Engineer: The target is a helix-turn-helix domain protein from unclassified Caudoviricetes.

Target sequence: MQSIQTIVTRLVKNYLNNSGITQKTLAAALGITQPTLSRKLTGIRTWSLDELDQLIQIGVPIGLDVFGAAINEEYAQKESK

Starting minibinder: SRRRYRLLIRLFREIVPNATEEEKRRYFNILKRIYDQLAQDPDEEEIEEVERFFATAEAALDSGADDWDALLDALEA

Analyst: All structures and binding effects here are computed estimates that await experimental confirmation.

Engineer: Assume I30F is introduced into the binder. Is binding predicted to drop?

Analyst: Yes, it's predicted to drop sharply. Ile30, on binder helix 2, rests against target Phe67, Ala70 and Ile71. With phenylalanine, no reliable binding arrangement emerges, perhaps because the ring fits that hydrophobic patch poorly.

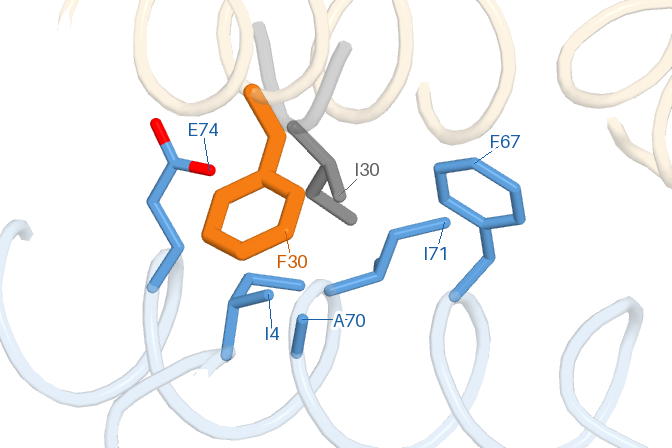
I30F near target Phe67, Ala70 and Ile71, with the old side chain gray, the new one orange and target residues blue. Here and below, any dashes link polar atoms that lie close in one sampled model; some don't hold up in repeat predictions, and the text doesn't count them.

Engineer: Say whether Y27F hurts or helps binding.

Analyst: It hurts predicted binding badly. Tyr27 on binder helix 2 meets target Phe67 and Ile71. Only a hydroxyl is removed, yet the binder's placement becomes uncertain, which those contacts don't explain.

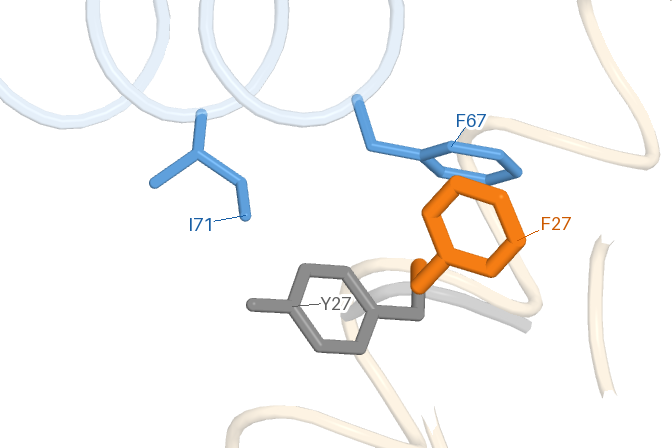
Y27F overlaid on the earlier pose, beside target Phe67 and Ile71.

Engineer: How would binding shift if the binder took on R4Y and Q40D?

Analyst: It would likely weaken. Arg4 on binder helix 1 touches target Leu49 and forms a salt bridge with Asp50, while the binder's loop residue Gln40 grazes target Thr46 and Ser48. The new contacts are uncertain, and neither edit can be blamed alone.

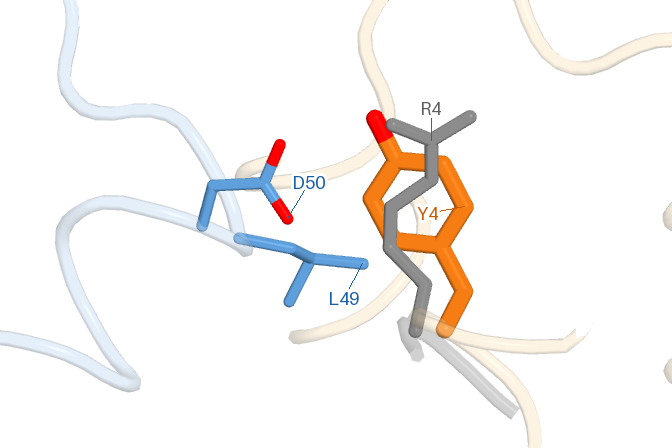
R4Y overlaid on the earlier pose, beside target Leu49 and Asp50.

Engineer: Explain briefly how R4H changes binding.

Analyst: It boosts predicted binding, and this variant becomes the current lead. Binder His4 keeps the contact with target Leu49 and replaces the Asp50 salt bridge with packing and a hydrogen bond. A compact polar ring seems to suit this partly greasy, partly acidic spot.

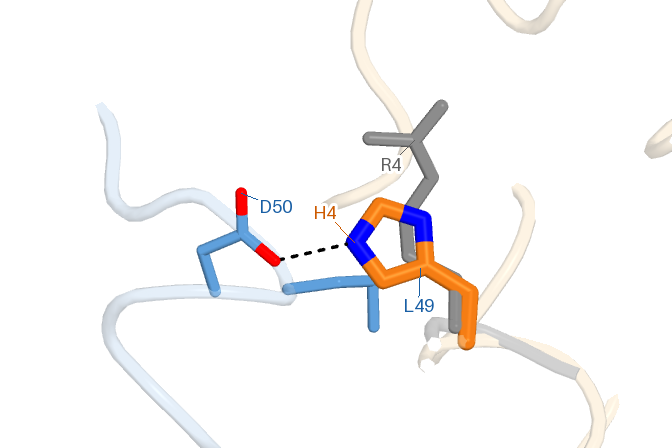
R4H beside target Leu49 and Asp50.

Engineer: Can you tell me how binding shifts, if at all, when R10I and E14F are added?

Analyst: It shifts far downward in the prediction. On binder helix 1, Arg10 pairs with target Asp53, and Glu14 only brushes target Leu64. Isoleucine cannot keep that salt bridge, which may matter, but the variant has no dependable pose and the edits aren't separated.

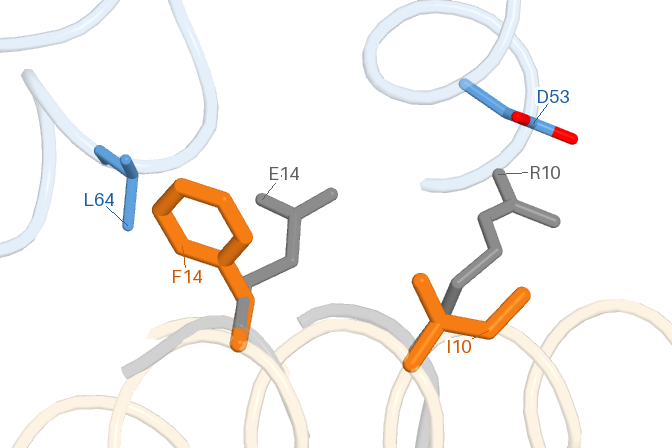
R10I and E14F overlaid on the earlier pose, near target Asp53 and Leu64.

Engineer: Assume R10V and L31F go in together. Is binding predicted to drop?

Analyst: Yes, a large drop is predicted, with no clear docking. The binder gives up its charge opposite target Asp53, while its Leu31, on helix 2 against target Phe67, becomes bulkier. Lost attraction, crowding or both could be responsible.

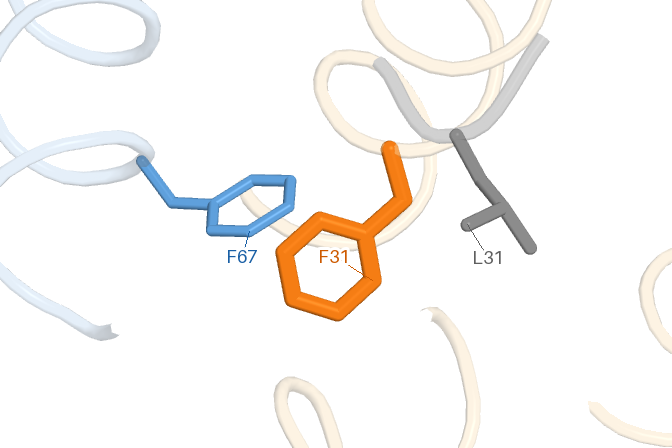
L31F beside target Phe67.

Engineer: Say whether E14M with I30R hurts or helps.

Analyst: The pair greatly hurts modelled binding and leaves the new contacts unresolved. Binder Glu14 has little contact to lose, whereas I30R puts a charge where isoleucine meets target Phe67, Ala70 and Ile71. That mismatch is a plausible cause, though it isn't isolated.

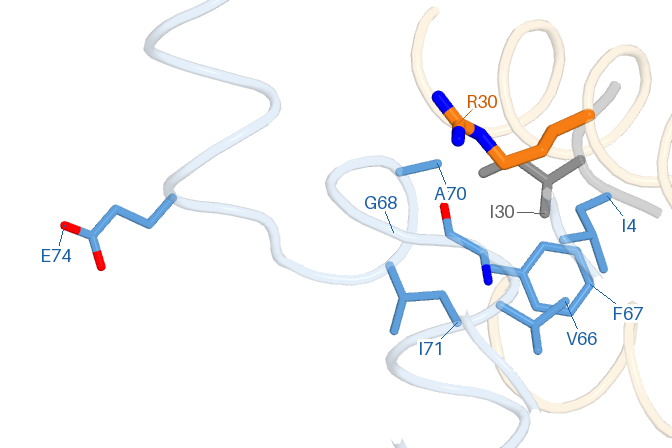
I30R among target residues including Phe67, Ala70 and Ile71.

Engineer: How would binding shift with L38H?

Analyst: It would probably weaken severely. Leu38 on binder helix 2 nestles among target Ile4, Gln5, Trp47, Ser48, Leu49 and Leu52, with a backbone-to-backbone hydrogen bond to Leu49. Histidine yields no trustworthy pose, suggesting that its flat, polar ring cannot stand in for leucine in this pocket.

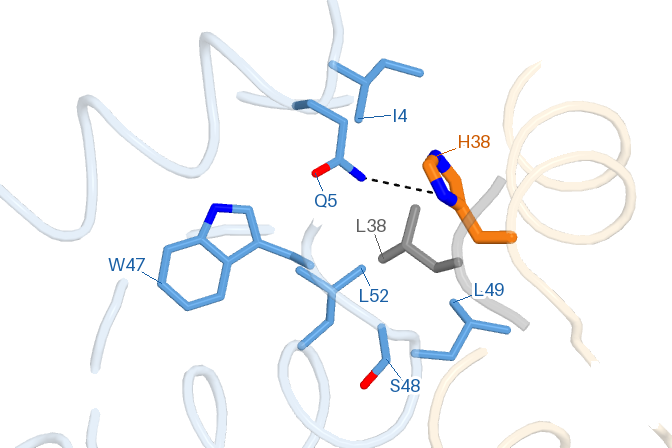
L38H among target Ile4, Gln5, Trp47, Ser48, Leu49 and Leu52.

Engineer: Explain how I15V changes binding.

Analyst: It improves predicted binding and joins R4H in the current lead. On binder helix 1, valine touches target Leu64 and Phe67 just as isoleucine does. Being one carbon smaller may ease the fit, but the contacts alone don't explain the gain.

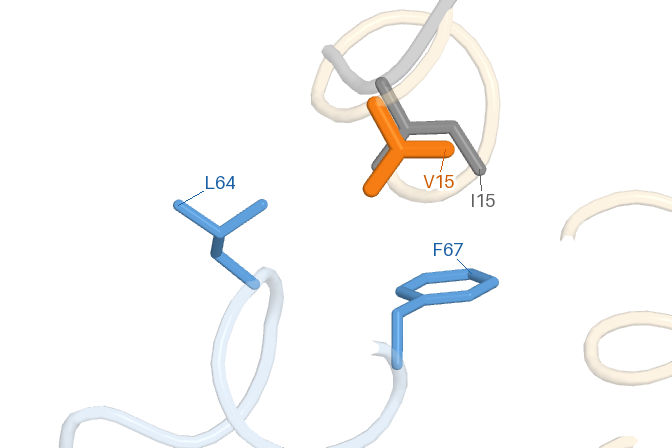
I15V beside target Leu64 and Phe67.

Engineer: Could you tell me how binding shifts, if at all, with L38V?

Analyst: Computed binding shifts steeply downward, and the binder can't be placed with confidence. Valine is hydrophobic but shorter than leucine, so it probably cannot fill the pocket lined by target Ile4, Leu49 and Leu52.

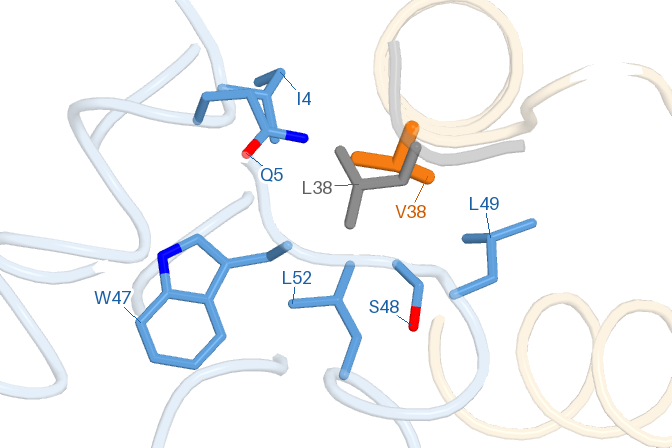
L38V among target residues including Ile4, Leu49 and Leu52.

Engineer: Assume L11I and V15L are introduced. Is binding predicted to drop?

Analyst: Yes, it's predicted to fall a long way. On binder helix 1, Leu11 and Val15 both touch target Phe67, and Val15 also meets target Leu64. The variant's pose is uncertain. Both edits preserve hydrophobicity, so shape at either position may be the problem.

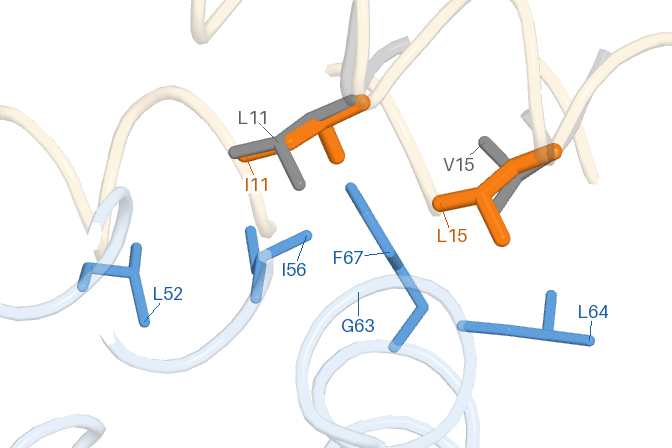
L11I and V15L overlaid on the earlier pose, near target Ile56, Leu64 and Phe67.

Engineer: Say whether R26L hurts or helps.

Analyst: Neither: predicted binding is about level, so the edit isn't kept. Arginine and leucine at this position on binder helix 2 both lie against target Ile71 and Tyr75, suggesting that the charge adds little.

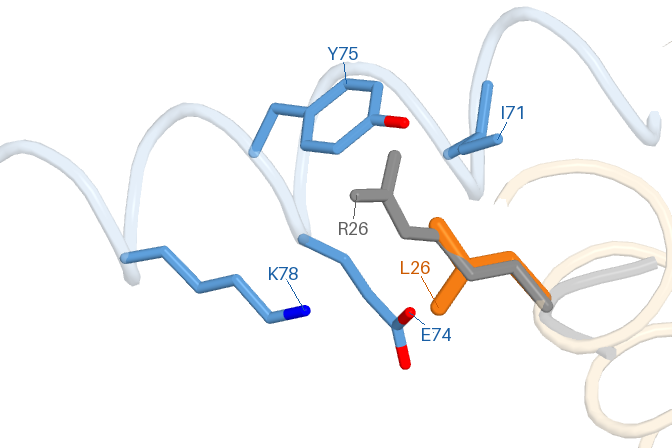
R26L near target Ile71, Glu74, Tyr75 and Lys78.

Engineer: How would binding shift if the binder took on V15W?

Analyst: It would likely weaken greatly. Binder Trp15 still reaches target Leu64 but loses Phe67. Elsewhere, binder Tyr27 also leaves target Phe67, and target Asp50 loses its salt bridge with binder Arg3 and its packing with binder His4. The large ring may wedge the surfaces apart.

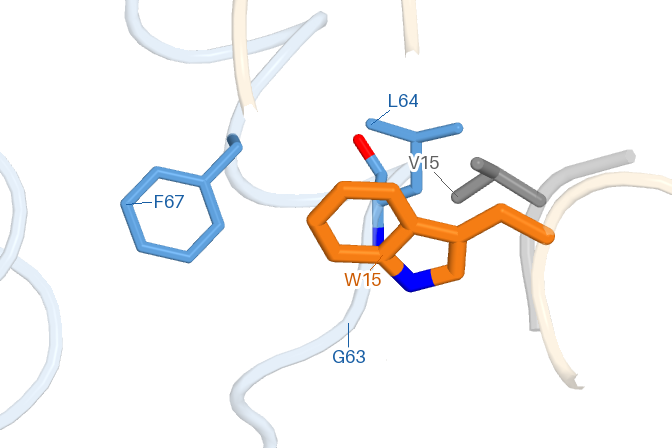
V15W beside target Gly63, Leu64 and Phe67.

Engineer: Explain briefly how L11D changes binding.

Analyst: It severely erodes predicted binding. The binder moves, and its Asp11 touches target Leu64 instead of Phe67. Binder Arg3 loses its salt bridge to target Asp50, while binder His4 and Leu7 stop packing against target Asp50 and Leu49, respectively. Burying a carboxylate against hydrophobic residues is probably costly.

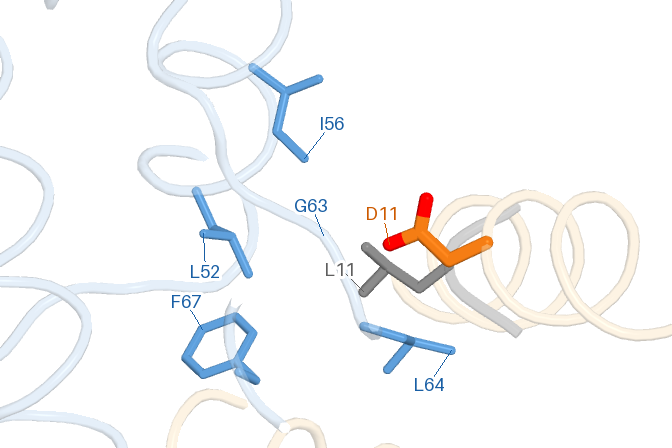
L11D near target Leu52, Ile56, Leu64 and Phe67.

Engineer: Can you tell me how binding shifts, if at all, with R10K and L38I?

Analyst: It's predicted to shift far downward. Binder Lys10 preserves the salt bridge to target Asp53, but Ile38 retains only target Leu49 from its pocket and loses the backbone hydrogen bond. Binder Ile30 also parts from target Phe67, and binder Arg33 from target Met1 and Gln2. Isoleucine's branching near the backbone is the likelier cause, though the edits come together.

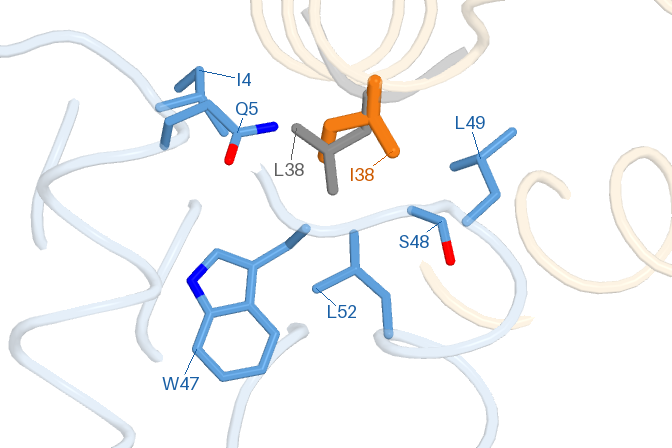
L38I among target residues including Ile4, Trp47 and Leu49.

Engineer: Assume S63A is introduced. Is binding predicted to drop?

Analyst: No, it's predicted to stay about level, and the current lead stands. Neither serine nor alanine at this site on binder helix 3 makes lasting contact with the target.

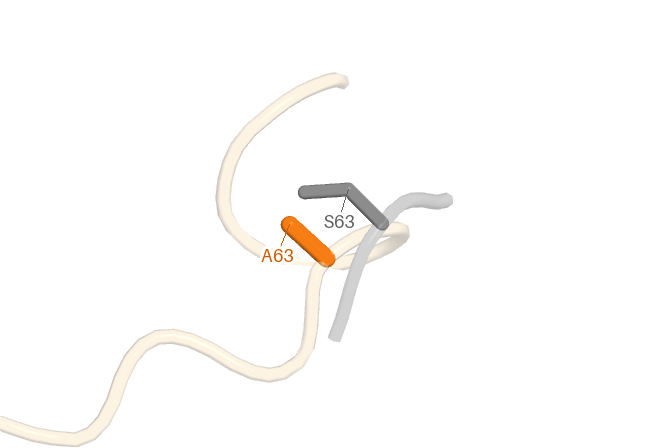
S63A, with no target residue close enough to draw.

Engineer: Say whether R26Q with L31I hurts or helps.

Analyst: The pair helps predicted binding, and both edits enter the current lead. Binder Gln26 lets go of target Ile71 and Tyr75, while binder Ile31 meets target Leu64 instead of Phe67. Binder Leu11 and Phe12 also gain target Leu64, and binder Val15 gains target Asp65. In exchange, binder Leu11 and Val15 leave target Phe67, and binder Leu7 leaves target Leu49. Regrouping around Leu64 may explain the gain, but neither edit can be credited alone.

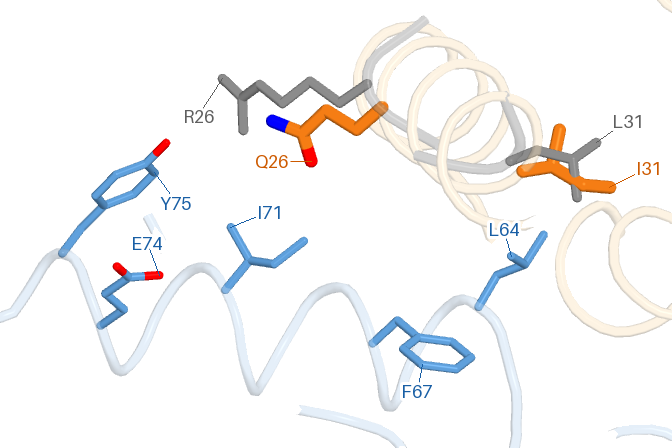
R26Q and L31I near target Leu64, Phe67, Ile71 and Tyr75.

Engineer: Which design comes out best overall?

Analyst: The one carrying R4H, I15V, R26Q and L31I, which has a confidently modelled interface and is predicted to bind far better than the start.

Its sequence is: SRRHYRLLIRLFREVVPNATEEEKRQYFNIIKRIYDQLAQDPDEEEIEEVERFFATAEAALDSGADDWDALLDALEA

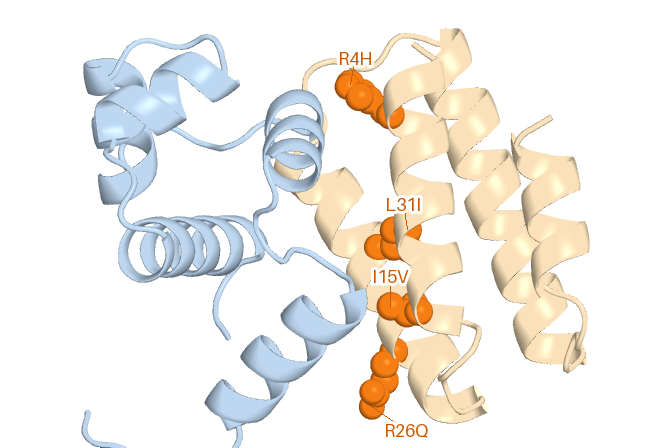
The final complex, with the target pale blue, the binder pale orange and side chains that differ from the start as orange spheres.

Engineer: What does this target want from a binder?

Analyst: The predictions favor a closely fitted hydrophobic face. Binder Leu11, Phe12, Val15, Tyr27, Ile30 and Ile31 surround target Leu64, while binder Ile30 and Ile34 cover target Phe67. Binder position 38 favors leucine for the pocket between target Ile4, Leu49 and Leu52.

They also favor polar partners alongside that face: binder Arg3 and His4 for target Asp50, a positive charge at binder position 10 for target Asp53, and binder Arg33 and Gln37 hydrogen bonding to the target's N-terminal backbone.

On the binder, they argue against a negative charge at 11, a bulky ring at 15 or 30, removing the hydroxyl at 27, and replacing Leu38. Even among hydrophobic side chains, small differences in length and branching appear to matter.